Biochemist: The target is a RelE/ParE family toxin from a type II toxin-antitoxin system of a Planctomycetota bacterium.

Its sequence is: MTTAYRLTPKAREGFHRIAFYVEERFGREVAERVVTDLENGFELLARNPDIGHRREDLTPDERVLFWSVGPTLIAYRSNPEWLEVLFVERGDIDWERLLTERLD

The starting minibinder, 75 residues long, is: MKLYASLKVKYDKPPTEKDIVEKIEEILKSKIENVEVSKTPGGLYFLSFTKDGKKYLALYYIDDGKTVDLTIFER

Here is the predicted structure of the unmutated complex.
């Protein structure tokens, strides 16, 4: 089982930040459940990269798709070798600014 | 939330918990205490510890068995 998905540095930072926030506020058991749900989400997207949605209001890049896991929004794109997870952040942040400044 | 450090560390062989602790001590330039580790089914390690009375959480994956994506937060 090779890596089916990869998190960019920014996606990893956001994912770890969410894990830390949940662990600090709700404890380790809840944080591990939230992390597991996200990990399952990444795997699902890697196997089914076309299930996400375009968000034309957030980015003009047609290759970027979005998928929600609870309150967390995953921005990703697919390439021939693996799924690239671009950002993992709460859905209620300023995504348009995030994508404009950090998406390359 | 206070991000202290985020880095990628490559090892020649699969790192042990001791290797991770030593890297954290190198980054913090200090011995750490009260190390406790757990791991999710997907492989994310939660490593909590203290240094000089302050509490920290390190989060890491081991990619390809040898590459560690490590993030350290100060509580």
């Amino acid at each position: 089982m090779t890596t089916a998905y990869r998190l960019t540095p920014k996606a990893r930072e956001g994912f770890h930040r969410i894990a830390f926030y949940v662990e600090e506020r709700f404890g380790r058991e809840v944080a591990e459940r939230v992390v597991t749900d996200l990990e399952n989400g990444f795997e699902l997207l890697a196997r089914n990269p076309d299930i996400g949605h375009r968000r034309e209001d957030l980015t003009p890049d047609e290759r970027v798709l979005f998928w929600s896991v609870g309150p967390t929004l995953i921005a990703y794109r697919s390439n021939p070798e693996w799924l690239e997870v671009l950002f993992v952040e709460r859905g209620d942040i300023d995504w348009e600014r995030l994508l404009t400044e950090r998406l390359d | 939330m206070k991000l202290y450090a985020s880095l990628k560390v490559k090892y020649d062989k699969p790192p042990t918990e001791k290797d991770i602790v030593e890297k954290i001590e190198e980054i913090l330039k200090s011995k750490i205490e009260n190390v406790e580790v757990s791991k999710t089914p997907g492989g994310l390690y939660f490593l909590s510890f203290t240094k000089d009375g302050k509490k920290y959480l390190a989060l890491y994956y081991i990619d390809d068995g040898k590459t560690v994506d490590l993030t350290i937060f100060e509580r």

Where do they meet?

Structural biologist: The binder's strands lie across a mostly helical site that includes the target's Arg12, His16, Phe20, Glu23, Val35 and Glu39. Every structure and outcome here is computed rather than measured. Each design is built on and compared with the best so far, which we call the reference.

Biochemist: How does T40V/F73T/R75K look for binding?

Structural biologist: Poor; predicted binding deteriorates. Val40 lacks the hydroxyl through which Thr40 hydrogen-bonds to target Glu39. Thr73 loses the phenylalanine's contact with target His16, and Lys75 keeps the salt bridge to target Glu23 but leaves Phe20. Any of these losses could contribute, and the start remains the reference.

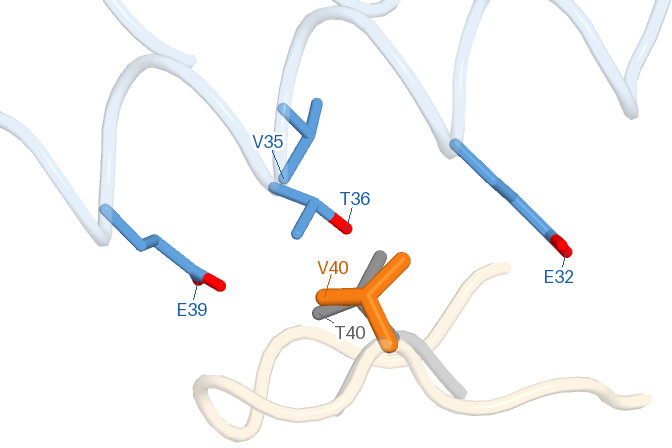
T40V, with the old side chain gray, the new one orange, and target Glu32, Val35, Thr36 and Glu39 blue. Here and below, any dashes link polar atoms that lie close in one sampled model; some don't hold up in repeat predictions, and the text doesn't count them.

Biochemist: With D69E, would the binder hold on more firmly?

Structural biologist: No, it is predicted to hold about as firmly as before. Either acid forms a salt bridge with target Arg12, so the extra length seems to add little.

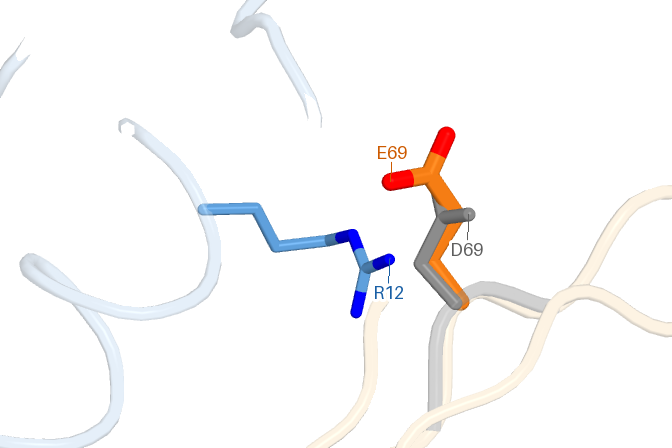
D69E beside target Arg12.

Biochemist: How does S38L/T40R/D69Q affect recognition?

Structural biologist: Predicted recognition suffers greatly. Leu38 cannot make serine's hydrogen bonds to target Arg28 and Glu32, and neutral Gln69 gives up the Arg12 salt bridge. Arg40 pairs with target Glu39, but the binder's Gly42 backbone loses that partner and its Phe46 loses some packing, suggesting that bulkier side chains disturb the fit.

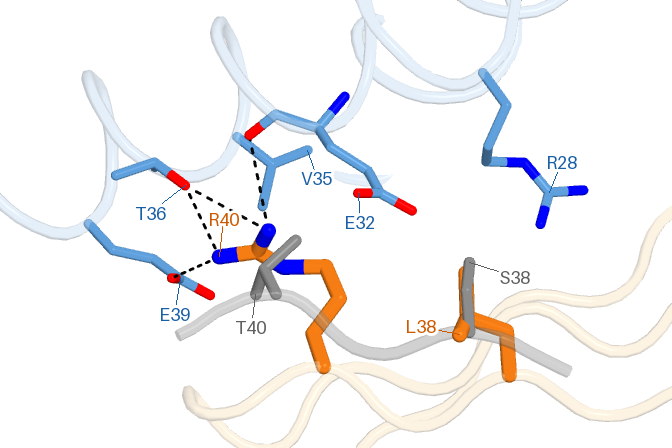
T40R and S38L near target Arg28, Glu32, Val35, Thr36 and Glu39.

Biochemist: Verdict on S6M?

Structural biologist: Neutral, by prediction. Ser6 has no consistent partner, whereas methionine reaches target Pro9, Arg12 and Glu13. The added contact brings no clear benefit, so the reference stands.

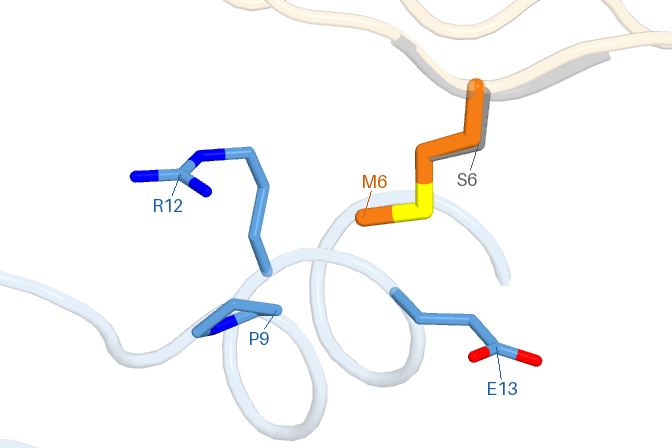
S6M with target Pro9, Arg12 and Glu13.

Biochemist: How does S6M/L44H look?

Structural biologist: Promising: predicted binding improves, and both replacements enter the reference. Leu44, on the third strand, rests against target His16 and Val35. Histidine instead meets Phe15 and Val35 and hydrogen-bonds to Glu39, while binder Tyr61 loses its contacts with Phe15 and Glu39. Since S6M alone is neutral, a polar partner for Glu39 at position 44 probably helps, perhaps together with Met6.

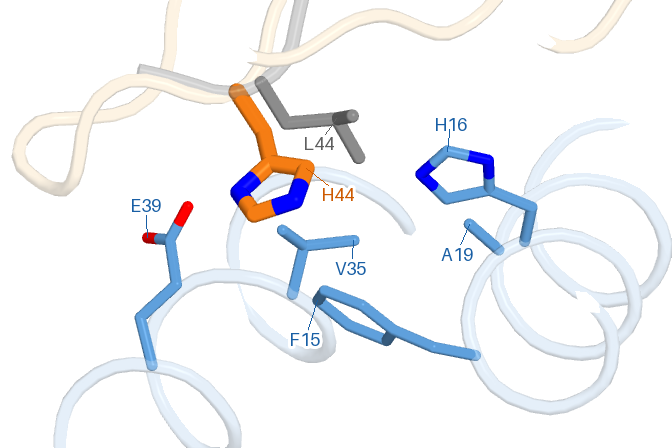
L44H among target Phe15, His16, Ala19, Val35 and Glu39.

Biochemist: Would Y61E give a firmer hold?

Structural biologist: Yes, the modelled hold is firmer, and Glu61 is carried forward. Tyr61, on the fourth strand, has no stable contact in the reference. Glutamate forms a salt bridge with target Arg12 and both touches and hydrogen-bonds to His16, plausibly giving this basic patch a complementary charge.

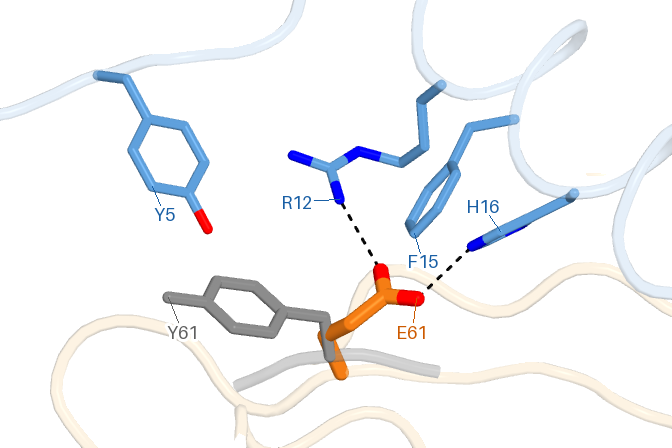
Y61E with target Tyr5, Arg12, Phe15 and His16.

Biochemist: What does L59I do to recognition?

Structural biologist: Predicted recognition looks essentially the same. Isoleucine keeps leucine's contacts with target His16 and Ala19 and adds Phe20, while binder Glu61 stops packing against His16. These may cancel, and Leu59 stays.

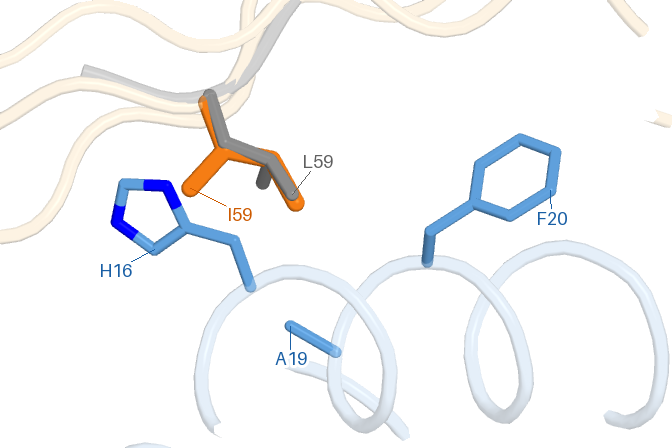
L59I against target His16, Ala19 and Phe20.

Biochemist: Your verdict on L3F/L57I/E61A?

Structural biologist: Strongly detrimental in the prediction. Phe3 finds no lasting partner, and Ile57 touches target Phe20 and Glu23 as leucine does. Ala61 loses the salt bridge to target Arg12 and the hydrogen bond to His16, although binder Asp63 picks up Arg12. Removing that acid is a plausible cause, but it is not isolated here.

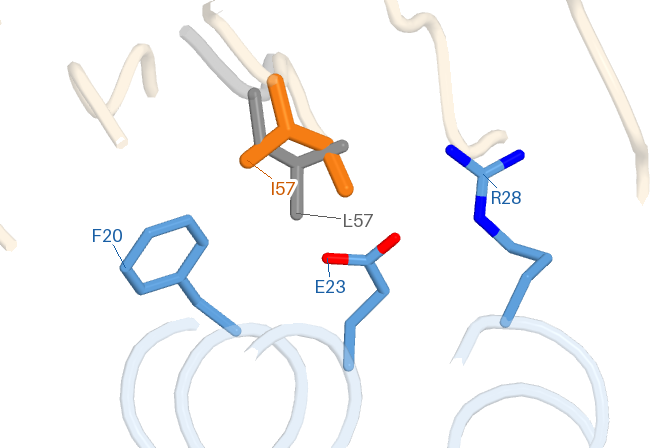
L57I near target Phe20, Glu23 and Arg28.

Biochemist: How does binding look with T40E/D63W?

Structural biologist: Very poor; predicted binding deteriorates sharply. The binder cannot be placed reliably, so its new contacts are unknown. Thr40 sits by target Glu32 and Glu39, where another acid might be repelled, but the bulky Trp63 could also be responsible.

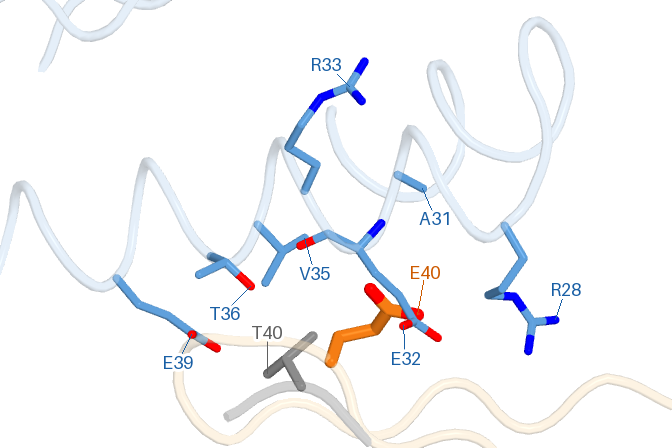
T40E laid onto the reference's pose, near target Glu32, Val35, Thr36 and Glu39.

Biochemist: Would K2F/R75Y tighten the grip?

Structural biologist: No, the expected grip is about the same. Lys2 only grazes target Phe20, and Phe2 has no regular contact. At the binder's end, Tyr75 trades the salt bridge with target Glu23 for a hydrogen bond and lies against Phe20 and Glu24, apparently an even exchange.

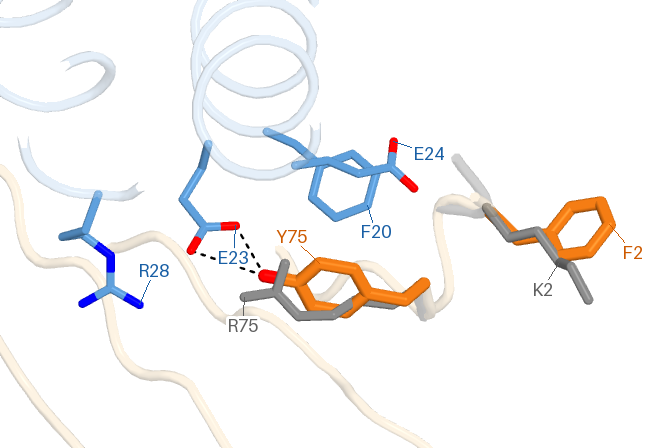
R75Y and K2F with target Phe20, Glu23, Glu24 and Arg28.

Biochemist: Could you explain the effect of L59I/D63T/D69E on recognition?

Structural biologist: Computed recognition hardly changes, so none is kept. Ile59 again reaches target Phe20, Glu69 preserves the Arg12 salt bridge, and position 63 has no settled partner either way. Binder Glu61 loses its hold on target His16, possibly offsetting the added packing.

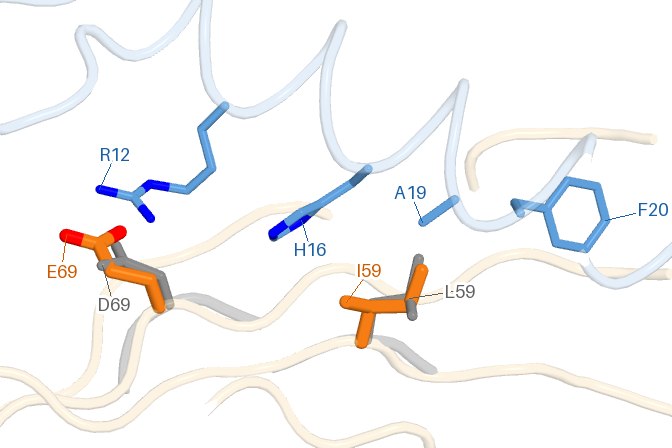
L59I and D69E with target Arg12, His16, Ala19 and Phe20.

Biochemist: Verdict on M1A/L59I/D69E?

Structural biologist: Beneficial, as modelled, and all three join the reference. Ala1 still touches target Phe20, Ile59 adds contact with that ring, and Glu69 pairs with Arg12. Unlike the previous design, this one keeps Glu61's hydrogen bond to target His16 and retains Asp63, which now also pairs with Arg12. That acidic cluster may explain the gain, though a contribution from Ala1 cannot be separated.

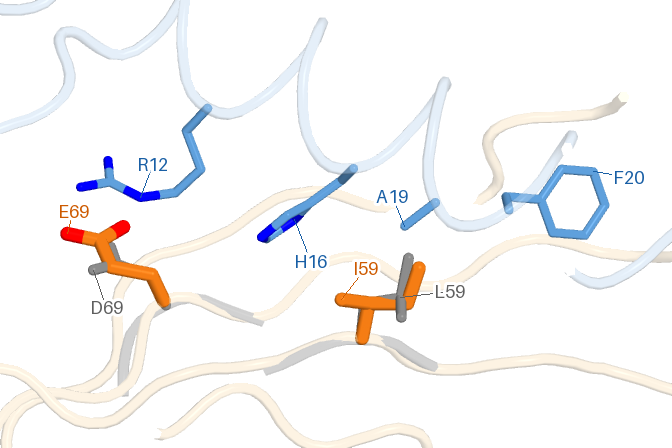
L59I and D69E beside target Arg12, His16, Ala19 and Phe20.

Biochemist: How does H44T/L57H look?

Structural biologist: Unremarkable, with predicted binding unchanged. Thr44 loses target Phe15 but still hydrogen-bonds to Glu39, consistent with that bond being the useful feature. His57 adds a hydrogen bond to target Glu23 as binder Arg75 loses its salt bridge there. The reference stands.

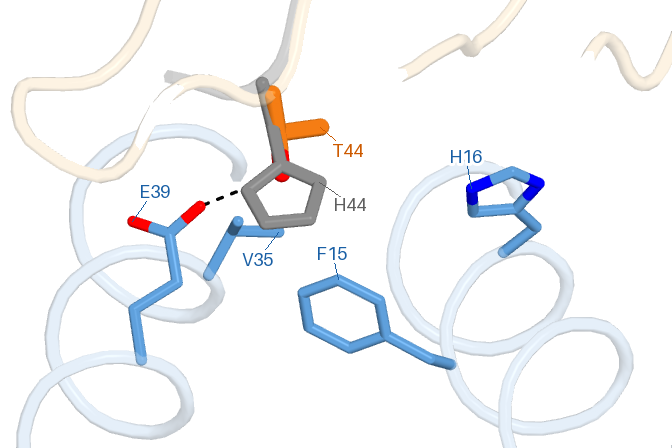
H44T among target Phe15, His16, Val35 and Glu39.

Biochemist: Would the binder hold more firmly with T71S?

Structural biologist: No, about as firmly, by prediction. On the fifth strand, serine keeps both the packing and the hydrogen bond with target His16, so threonine's methyl group seems dispensable.

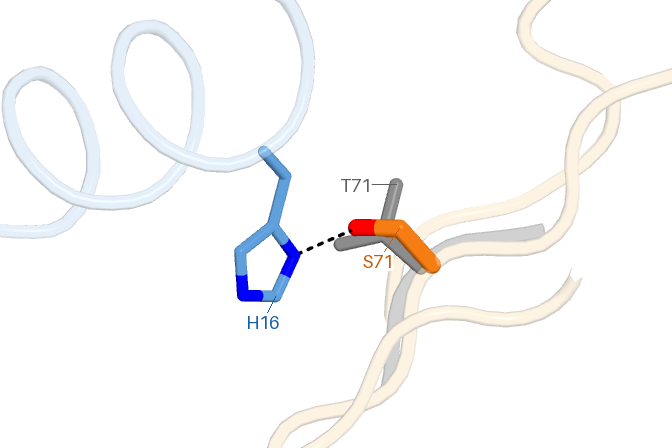
T71S beside target His16.

Biochemist: What happens to recognition with F73M?

Structural biologist: Predicted recognition suffers. Phe73 spans target His16, Arg17 and Phe20, while methionine touches only Phe20, and binder Leu3 also loses Arg17. This single replacement suggests that a broad, rigid ring covers the patch better than a flexible chain, which fits the earlier design containing F73T.

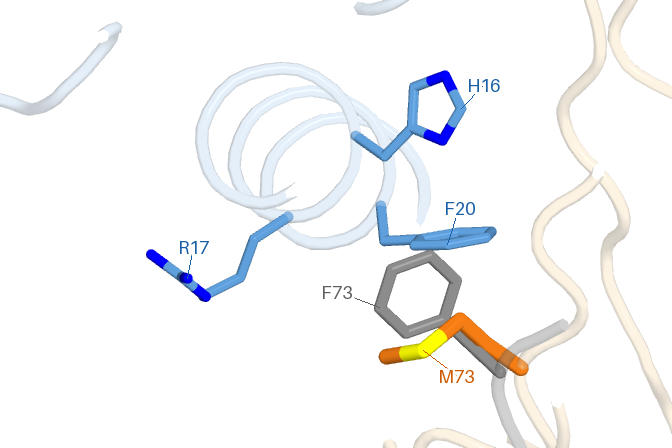
F73M against target His16, Arg17 and Phe20.

Biochemist: And the verdict on R75K?

Structural biologist: Neutral for predicted binding. Lysine keeps the positive charge and the salt bridge to target Glu23, and also touches Phe20. That makes it a less likely culprit in the first design.

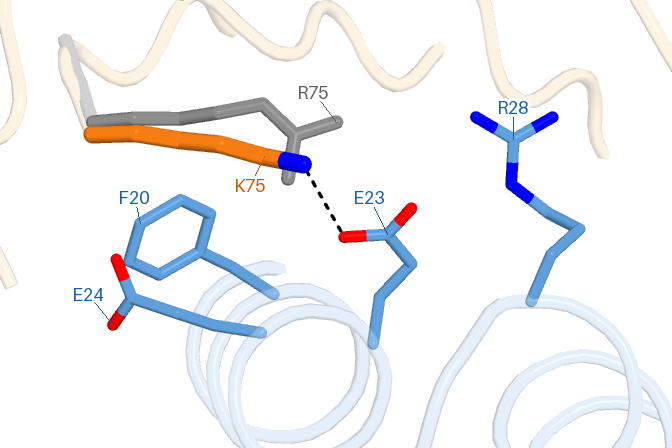
R75K near target Phe20, Glu23, Glu24 and Arg28.

Biochemist: How does E22K/T71S look for binding?

Structural biologist: Essentially unchanged in the prediction. Position 22, on the binder's helix, does not engage the target with either charge, and Ser71 again preserves threonine's interactions with target His16.

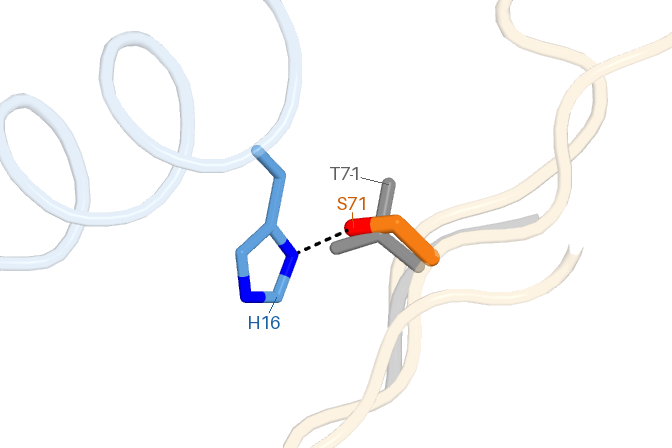
T71S with target His16.

Biochemist: Would T40N/D63W strengthen the hold?

Structural biologist: No, the predicted hold is far weaker. Asn40 hydrogen-bonds to target Thr36 and the Glu32 backbone but abandons Val35 and Glu39. Trp63 exchanges the Arg12 salt bridge for contact with target Thr3 and Tyr5. Both designs containing Trp63 also replace Thr40, so the blame cannot be divided.

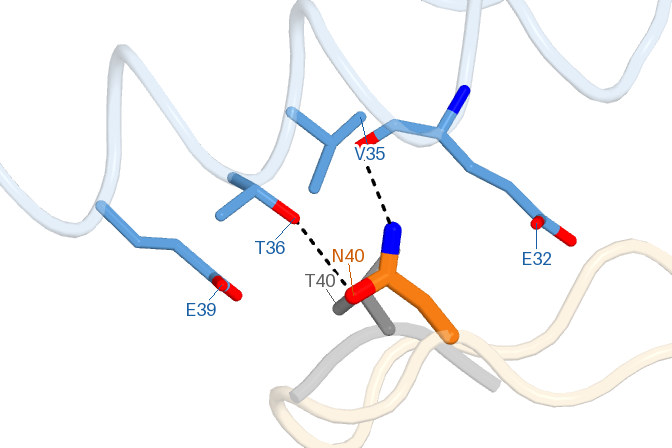
T40N near target Glu32, Val35, Thr36 and Glu39.

Biochemist: How does K8E affect recognition?

Structural biologist: Modelled recognition looks much the same. Neither side chain at this first-strand position makes a persistent contact, which probably explains why reversing the charge matters little.

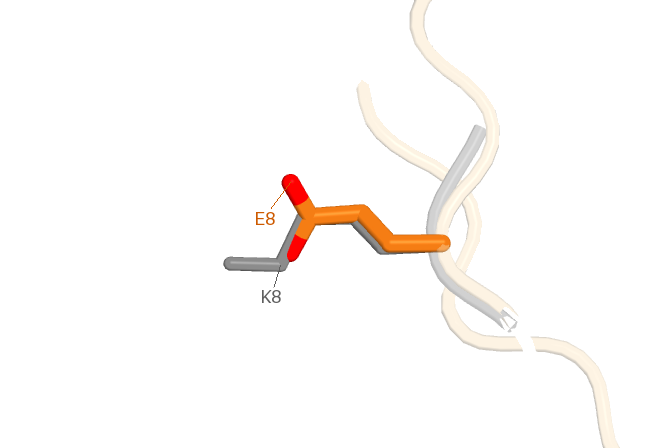
K8E, with no target residue close enough to be drawn.

Biochemist: Which design is best overall?

Structural biologist: The one carrying M1A/S6M/L44H/L59I/Y61E/D69E. It is predicted to bind far better than the start, with a confidently modelled interface.

Its sequence is: AKLYAMLKVKYDKPPTEKDIVEKIEEILKSKIENVEVSKTPGGHYFLSFTKDGKKYLAIYEIDDGKTVELTIFER

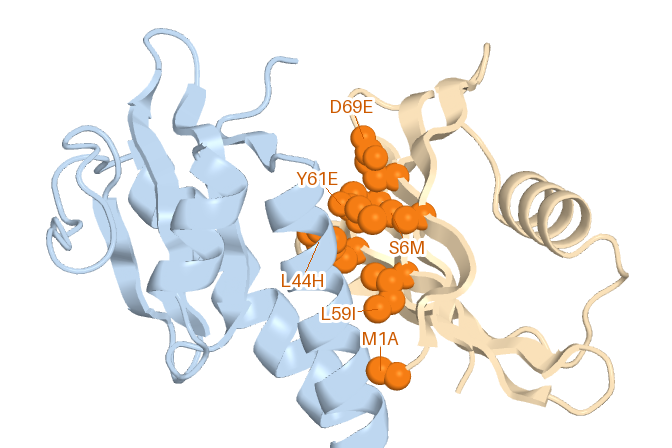
The final complex, with the target pale blue, the binder pale orange, and side chains that differ from the start as orange spheres.

Biochemist: So what does this target want from a binder?

Structural biologist: The predictions favor a hydrophobic centre with polar partners on either side. In the centre, binder Phe46, Leu57, Ile59 and Phe73 cover the helical surface around target Ala19, Phe20 and Val35. The ring at 73 has direct support, leucine and isoleucine both serve at 59, and Phe46 contacts widely but is never varied.

Around target Arg12 they favor acids at binder positions 61, 63 and 69, most clearly Glu61. A hydroxyl at 71 suits target His16, while position 75 accepts several partners for Glu23. Around target Glu39 they favor Thr40, the Gly42 backbone and a hydrogen-bonding side chain at 44, with nearby Ser38 serving target Arg28 and Glu32.

They argue against removing the ring at 73 and, from combined replacements only, against replacing Thr40, putting leucine at 38 or tryptophan at 63, or neutralising 61 or 69. Extra contact alone, as with Met6 or Ile59, need not improve predicted binding.